# Designing a minibinder against GrpE

The target is GrpE from Candidatus Saccharibacteria, possibly a single domain of the protein. The site is mostly helical, with a hydrophobic patch bordered by polar and charged residues.

Target sequence: MEEKSHKSLKETAKIAKLEAEREELLSDLQRTRADFENFRKQVDLQKEQAKKLATDATVMKLLPLLDDMSRAIGANPEALSPLQKTLEKSMNDLNLVRINAEPGVDFNPELHNAISMDDSSEGDHEVIATELMPGYLYQGAVLRPAMVHVKRI

The starting binder has 65 residues and two helices: RRRRSRGRSRERREERKQRRIIEELEEIIEKIKELLDELDDDDNEDIVEILEDLLEEALEILREL

Co-folded model of the target and the binder:
């Protein structure tokens, strides 16, 4: 057996080892890229959630003012009619909708939060007896449920 | 690339919503001020007081935004 033949076998083994190492490094690089992309997606989702929470909190700060405006307009409708138009425009522009919680409306736990139940009537159908605090939908989602007394009929 | 473009579009939408909220509050403030300018304090004392309270509340909210 000649030395050249033995050297050729060693060189072939070195090439195979280097190729295996290159493939392993490529696989590691691809895994690291995938991990980074997954991390970026998670960070982006967290940022969107934080911004939505901040926007919802900002609208929540408006609600006491909107409630007070509605009450004032209800007490003085002729004098404050121009204010009512502005209130209606602003709520429409914000896509901010008062949840229906009038007496007799069916209780819906996705829209209403029951503070108490009036058991004096017999029956198994739950309806709103009184609205205690207005609730609102913002951009089609519940921002704050209406706080209500519920009764059975 | 597509994902990045979509992420920026959502961020700009949320920023636009924040500006919209401030703009609507400013429109309310301006309307209250207009009504106060139109009213005679002597003839409308209770309505003027209501509008002044609403204005103070609205300005406080605006300052916190």
């Amino acid at each position: 057996m000649e030395e050249k033949s033995h050297k050729s076998l060693k060189e072939t083994a070195k090439i195979a080892k280097l190729e295996a190492e290159r493939e392993e490094l490529l696989s590691d690089l691809q895994r690291t890229r995938a991990d980074f992309e997954n991390f970026r997606k998670q960070v982006d989702l967290q940022k969107e959630q934080a911004k939505k929470l901040a926007t919802d909190a900002t609208v929540m700060k408006l609600l006491p003012l909107l409630d007070d405006m509605s009450r004032a307009i209800g007490a003085n409708p002729e004098a404050l009619s121009p204010l009512q138009k502005t209130l209606e425009k602003s709520m429409n522009d914000l896509n901010l909708v008062r949840i229906n919680a009038e007496p007799g409306v069916d209780f819906n736990p996705e829209l209403h939060n029951a503070i108490s139940m009036d058991d004096s009537s017999e029956g198994d159908h739950e309806v709103i007896a009184t609205e205690l605090m207005p609730g609102y939908l913002y951009q089609g989602a519940v921002l704050r449920p209406a706080m209500v007394h519920v009764k059975r009929i | 690339r597509r994902r990045r473009s979509r992420g920026r579009s959502r961020e700009r939408r949320e920023e636009r919503k924040q500006r919209r909220i401030i703009e609507e509050l400013e429109e309310i403030i301006e309307k209250i001020k207009e009504l106060l300018d139109e009213l005679d304090d002597d003839d409308n004392e209770d309505i003027v007081e209501i509008l002044e309270d609403l204005l103070e509340e609205a300005l406080e909210i605006l300052r916190e935004l």

All structures and binding effects here are computed, and none is measured. Each candidate is built from, and compared with, the incumbent, the best design so far.

## E11Q and E27A

What follows from E11Q and E27A, both in the binder's first helix?

The candidate ranks better and becomes the incumbent, carrying both replacements forward. E11 gives up a salt bridge with target K47, and Q11 only grazes K51. E27 has a salt bridge with target K89 but lies near D93, whereas A27 just brushes T86. Relief of repulsion from D93 may help, though neither replacement can be credited alone.

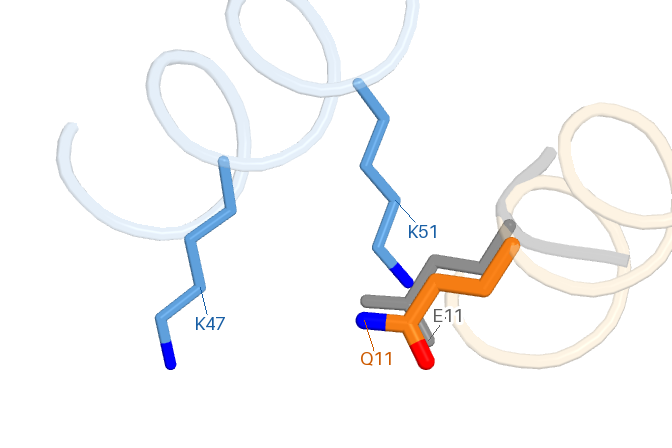
E11Q is shown with target K47 and K51, with the old side chain gray, the new one orange and target residues blue. Here and below, any dashes link polar atoms that lie close in one sampled model; the description keeps to bonds found in a majority of the models.

## E45K and E57Q

How do E45K and E57Q, in the second helix, fare?

The calculation strongly disfavors them. Binder E45 has no lasting target contact, while E57 lies against target L65 and hydrogen-bonds to its backbone, close to the like-charged D68. Glutamine would remove that repulsion, yet the candidate has no reliable placement on the target. Either replacement could be responsible.

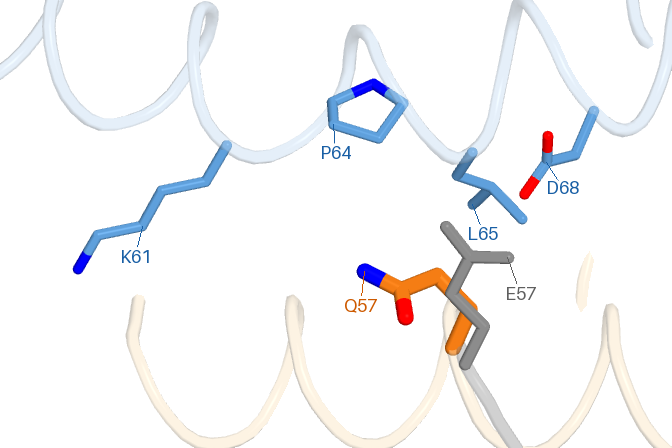
E57Q is overlaid on the earlier pose, with target K61, P64, L65 and D68.

## R3D and E57Q

What if E57Q is paired with R3D, in the binder's opening loop?

The result is a far poorer predicted binder, with an uncertain pose. R3 makes no steady contact, so suspicion falls on the shared E57Q, although both pairs also reverse a charge elsewhere.

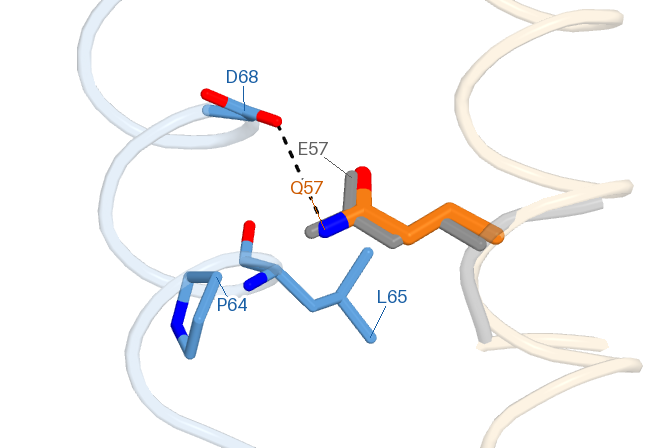
E57Q appears beside target P64, L65 and D68.

## K17N and L25F

What do K17N and L25F do in the first helix?

They rank far worse. Binder K17 only skims target T55, Y138 and Q139, while L25 rests against L62. No dependable pose emerges. An aromatic ring might crowd L62, or asparagine might weaken the helix.

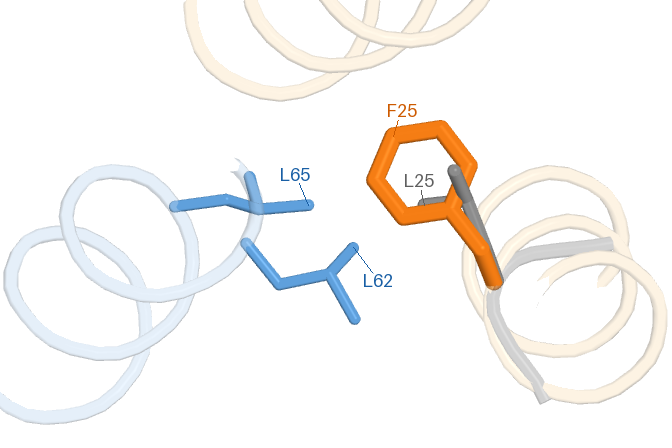
L25F is drawn with target L62 and L65.

## R4Q and K17S

How does the calculation treat R4Q, in the opening loop, together with K17S?

The pair is predicted to be very damaging, leaving the binding mode unresolved. Binder R4 sits near the like-charged target R40, and K17 has only glancing contacts, so the contacts do not explain the loss.

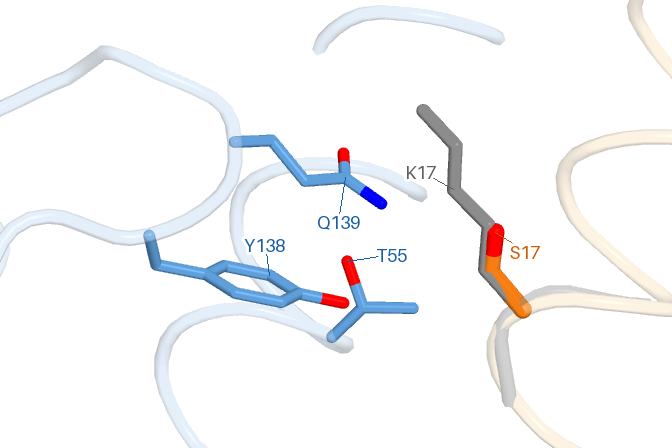
K17S is shown with target T55, Y138 and Q139.

## K31E

What is the effect of K31E alone, in the first helix?

It ranks far worse. Binder K31 lies against target L83 and T86, presumably using the hydrocarbon stretch of its side chain. Glutamate shortens that stretch and reverses the charge, and the candidate cannot be placed with confidence.

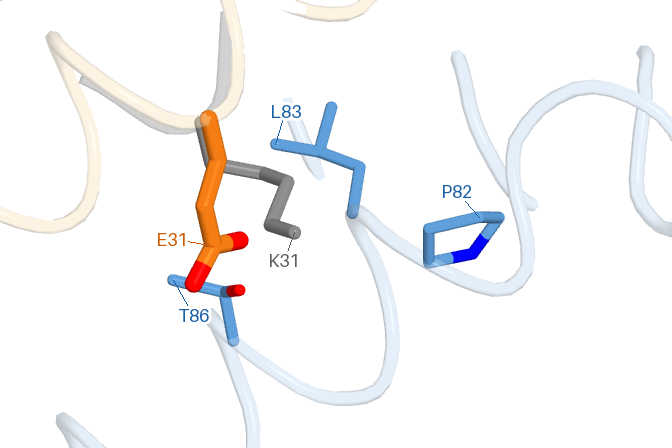
K31E is overlaid on the earlier pose, with target P82, L83 and T86.

## E24H and I28S

What about E24H and I28S, a turn apart in the first helix?

Together they are heavily disfavored, and the pose becomes uncertain. Binder E24 hydrogen-bonds to target S90 and also contacts L94 and the like-charged D93, while I28 meets M69. Histidine may disturb the hydrogen bond and serine would offer M69 little nonpolar surface, but their effects cannot be separated.

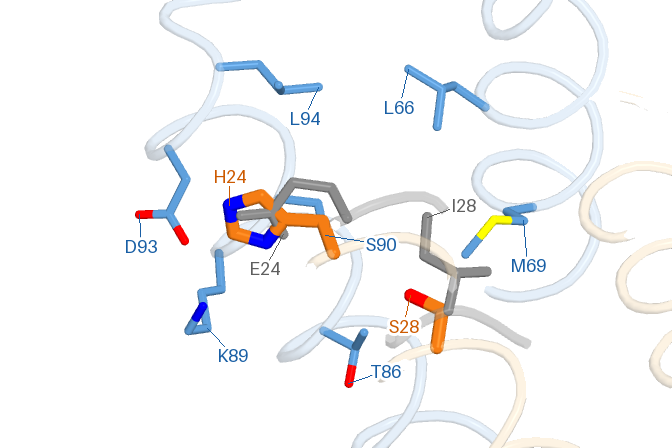
E24H and I28S are overlaid on the earlier pose, with target L66, M69, T86, K89, S90, D93 and L94.

## L54M

How does L54M, in the second helix, compare with the incumbent?

It is a far poorer predicted binder. Binder L54 nestles against target D68 and M69, while the methionine candidate has no trustworthy pose. Both residues are hydrophobic, which suggests that leucine's branched shape matters.

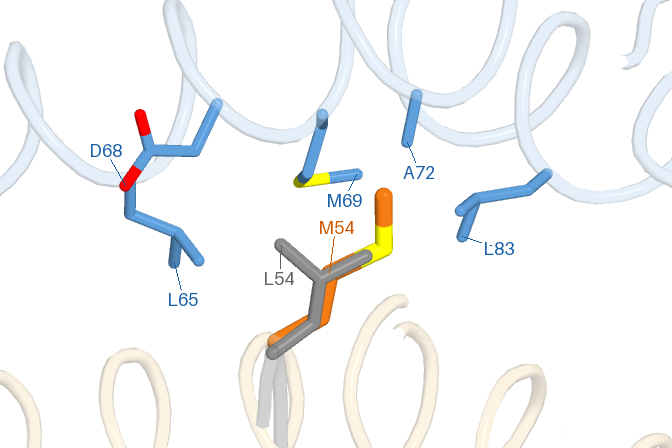
L54M is overlaid on the earlier pose, with target L65, D68, M69, A72 and L83.

## R3N and I61V

What happens with R3N in the loop and I61V in the second helix?

The candidate ranks far worse and lacks a clear binding mode. Binder R3 has no persistent contact, but I61 reaches target K61, L62 and L65. Valine, one carbon smaller, may leave a gap there, though R3N cannot be excluded.

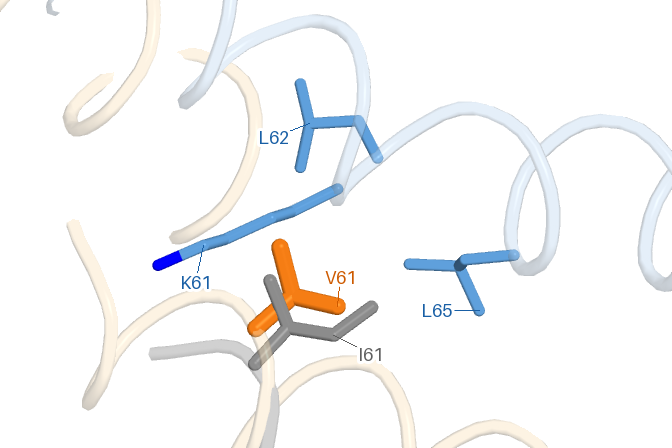
I61V is overlaid on the earlier pose, with target K61, L62 and L65.

## R20M and E57N

How do R20M and E57N, one in each helix, fare?

The calculation disfavors them by a wide margin and settles on no convincing pose. Binder R20 makes only light contact with target D93 and L94 here. Asparagine at 57 may be too short to preserve the hydrogen bond to target L65, but the pair does not isolate this.

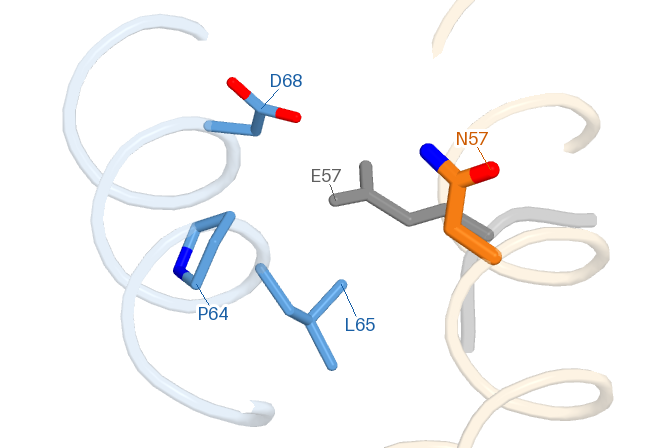
E57N appears with target P64, L65 and D68.

## E14N

What does E14N do in the first helix?

It is predicted to be highly damaging. Binder E14 leans against target K51, and with asparagine the placement becomes unreliable. A shorter, neutral residue may lose both contact and attraction to that lysine, and it suits a helix less well.

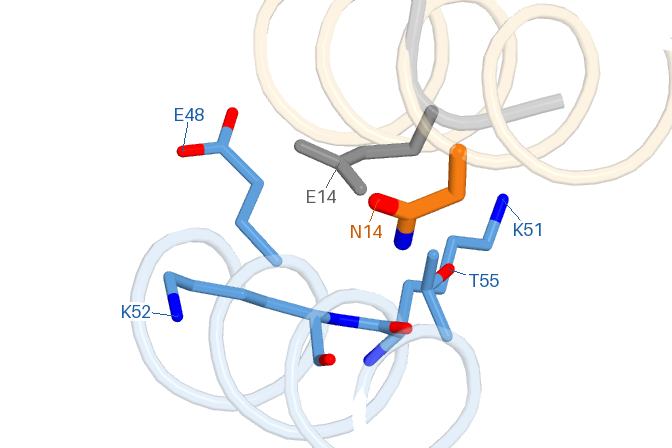
E14N is overlaid on the earlier pose, with target E48, K51, K52 and T55.

## K31D

What is the outcome of K31D?

It ranks far worse, with no dependable pose. Aspartate has even less hydrocarbon than glutamate to lay against target L83 and T86. Length, charge or both could explain the two results at this position.

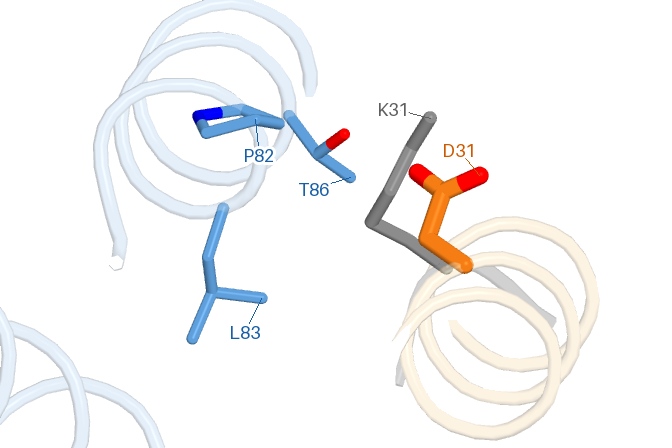
K31D is overlaid on the earlier pose, with target P82, L83 and T86.

## E64S

How does E64S, at the end of the second helix, fare?

It is a far better predicted binder and becomes the incumbent. Binder E64 scarcely reaches target K61, whereas S64 makes a backbone hydrogen bond to it. The small side chain may let the helix end settle closer to the target.

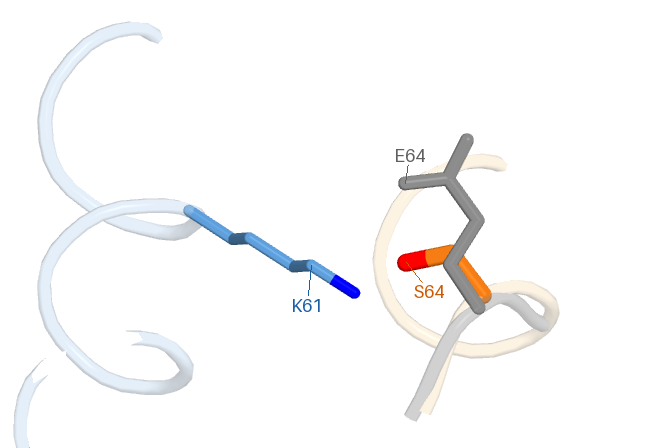
E64S is shown with target K61.

## K31E with S64 in place

What does K31E do in the new incumbent?

It is again strongly disfavored. Lysine's contacts with target L83 and T86 give way to an uncertain pose, so S64 does not compensate.

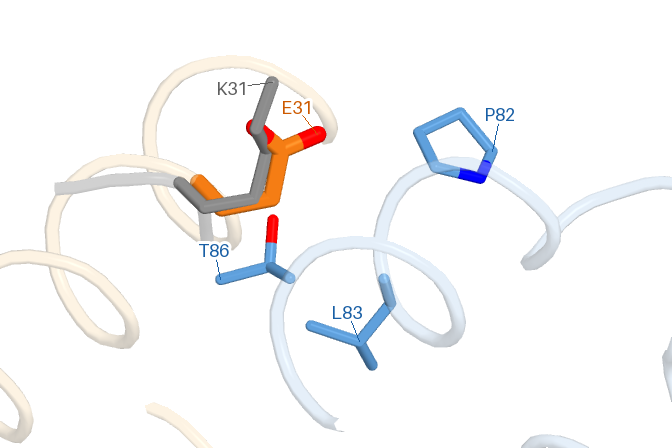
K31E is drawn with target P82, L83 and T86.

## R20E and E57D

What follows from combining R20E with E57D?

The candidate ranks far worse and cannot be reliably placed. In this incumbent, binder R20 hydrogen-bonds to the backbone of target D93 and contacts L94. Glutamate cannot donate that bond and may repel D93. Aspartate at 57 keeps the charge but shortens the reach toward target L65, so either replacement could hurt.

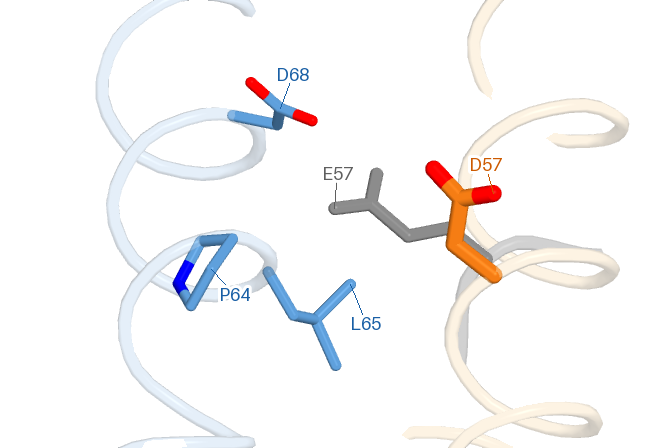
E57D appears with target P64, L65 and D68.

## K31R and E57Q

How do K31R and E57Q fare together?

They make a far poorer predicted binder, with an unresolved pose. Arginine keeps a long, positive side chain for the spot beside target L83 and T86. However, E57Q has already accompanied large losses, so arginine's own effect remains unknown.

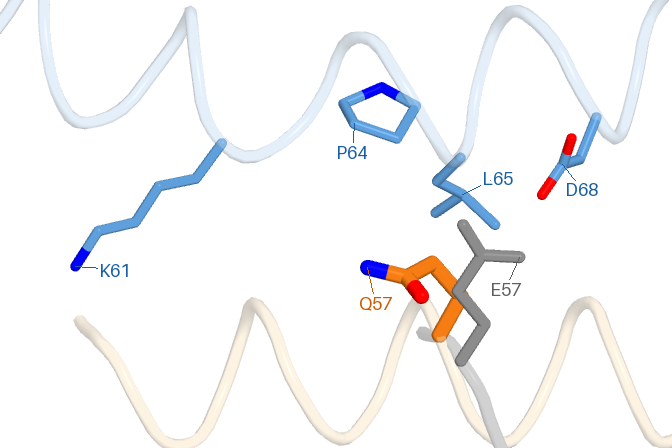
E57Q is overlaid on the earlier pose, with target K61, P64, L65 and D68.

## E57F

What does E57F do on its own?

It is predicted to be very damaging, and no credible pose remains. Phenylalanine could offer target L65 a hydrophobic surface, but its ring cannot replace the hydrogen bond to that backbone. Given the glutamine, asparagine and aspartate candidates, glutamate's particular length and polar tip probably both matter.

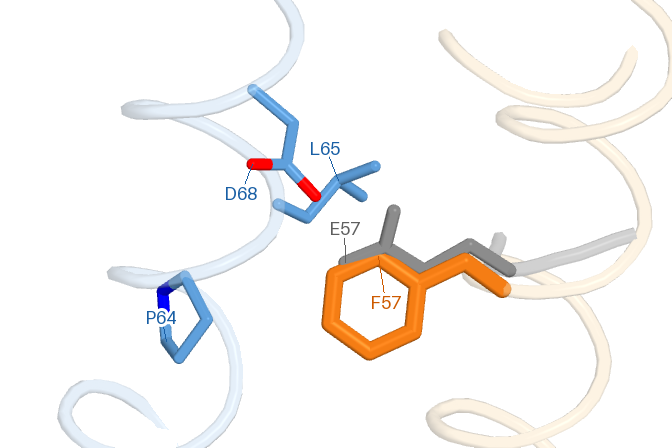
E57F is shown with target P64, L65 and D68.

## What the target wants from a binder

The best design carries E11Q, E27A and E64S. It ranks far better than the start, and its interface is confidently predicted.

Final sequence: RRRRSRGRSRQRREERKQRRIIEELEAIIEKIKELLDELDDDDNEDIVEILEDLLEEALEILRSL

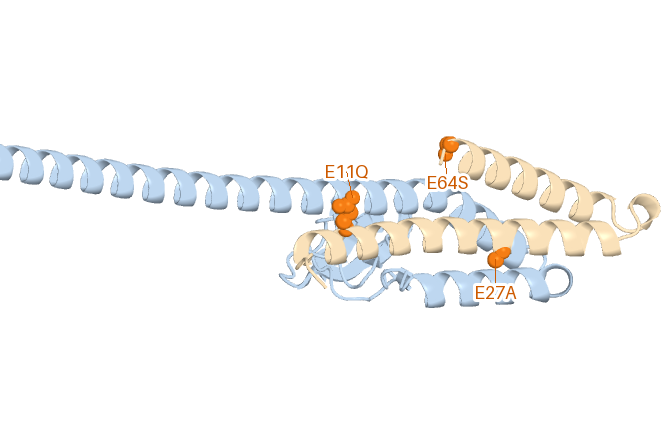
The final complex shows the target in pale blue, the binder in pale orange and the side chains that differ from the start as orange spheres.

The predictions favor an aliphatic core. Binder I21, L25, I28, L54, A58 and I61 cover target V59, L62, L65 and M69, while L35, I47 and L51 meet P82, A79 and L80, respectively. Of these binder positions, only 54 is tested alone, and leucine is preferred to methionine.

Around the core, the predictions favor glutamate at binder 14 beside target K51, lysine at 31 over L83 and T86, glutamate at 57 against L65, and serine at 64 by K61. The model also retains polar links from binder R10, Q18, R20 and E24 to target E48, T58, D93 and S90, respectively. The starting salt bridges at binder 11 and 27 appear dispensable.

The clearest replacements to avoid are acidic residues at 31, asparagine at 14, methionine at 54 and phenylalanine at 57. Even conservative changes at 57 warrant caution, since every candidate lacking that glutamate ranks far worse.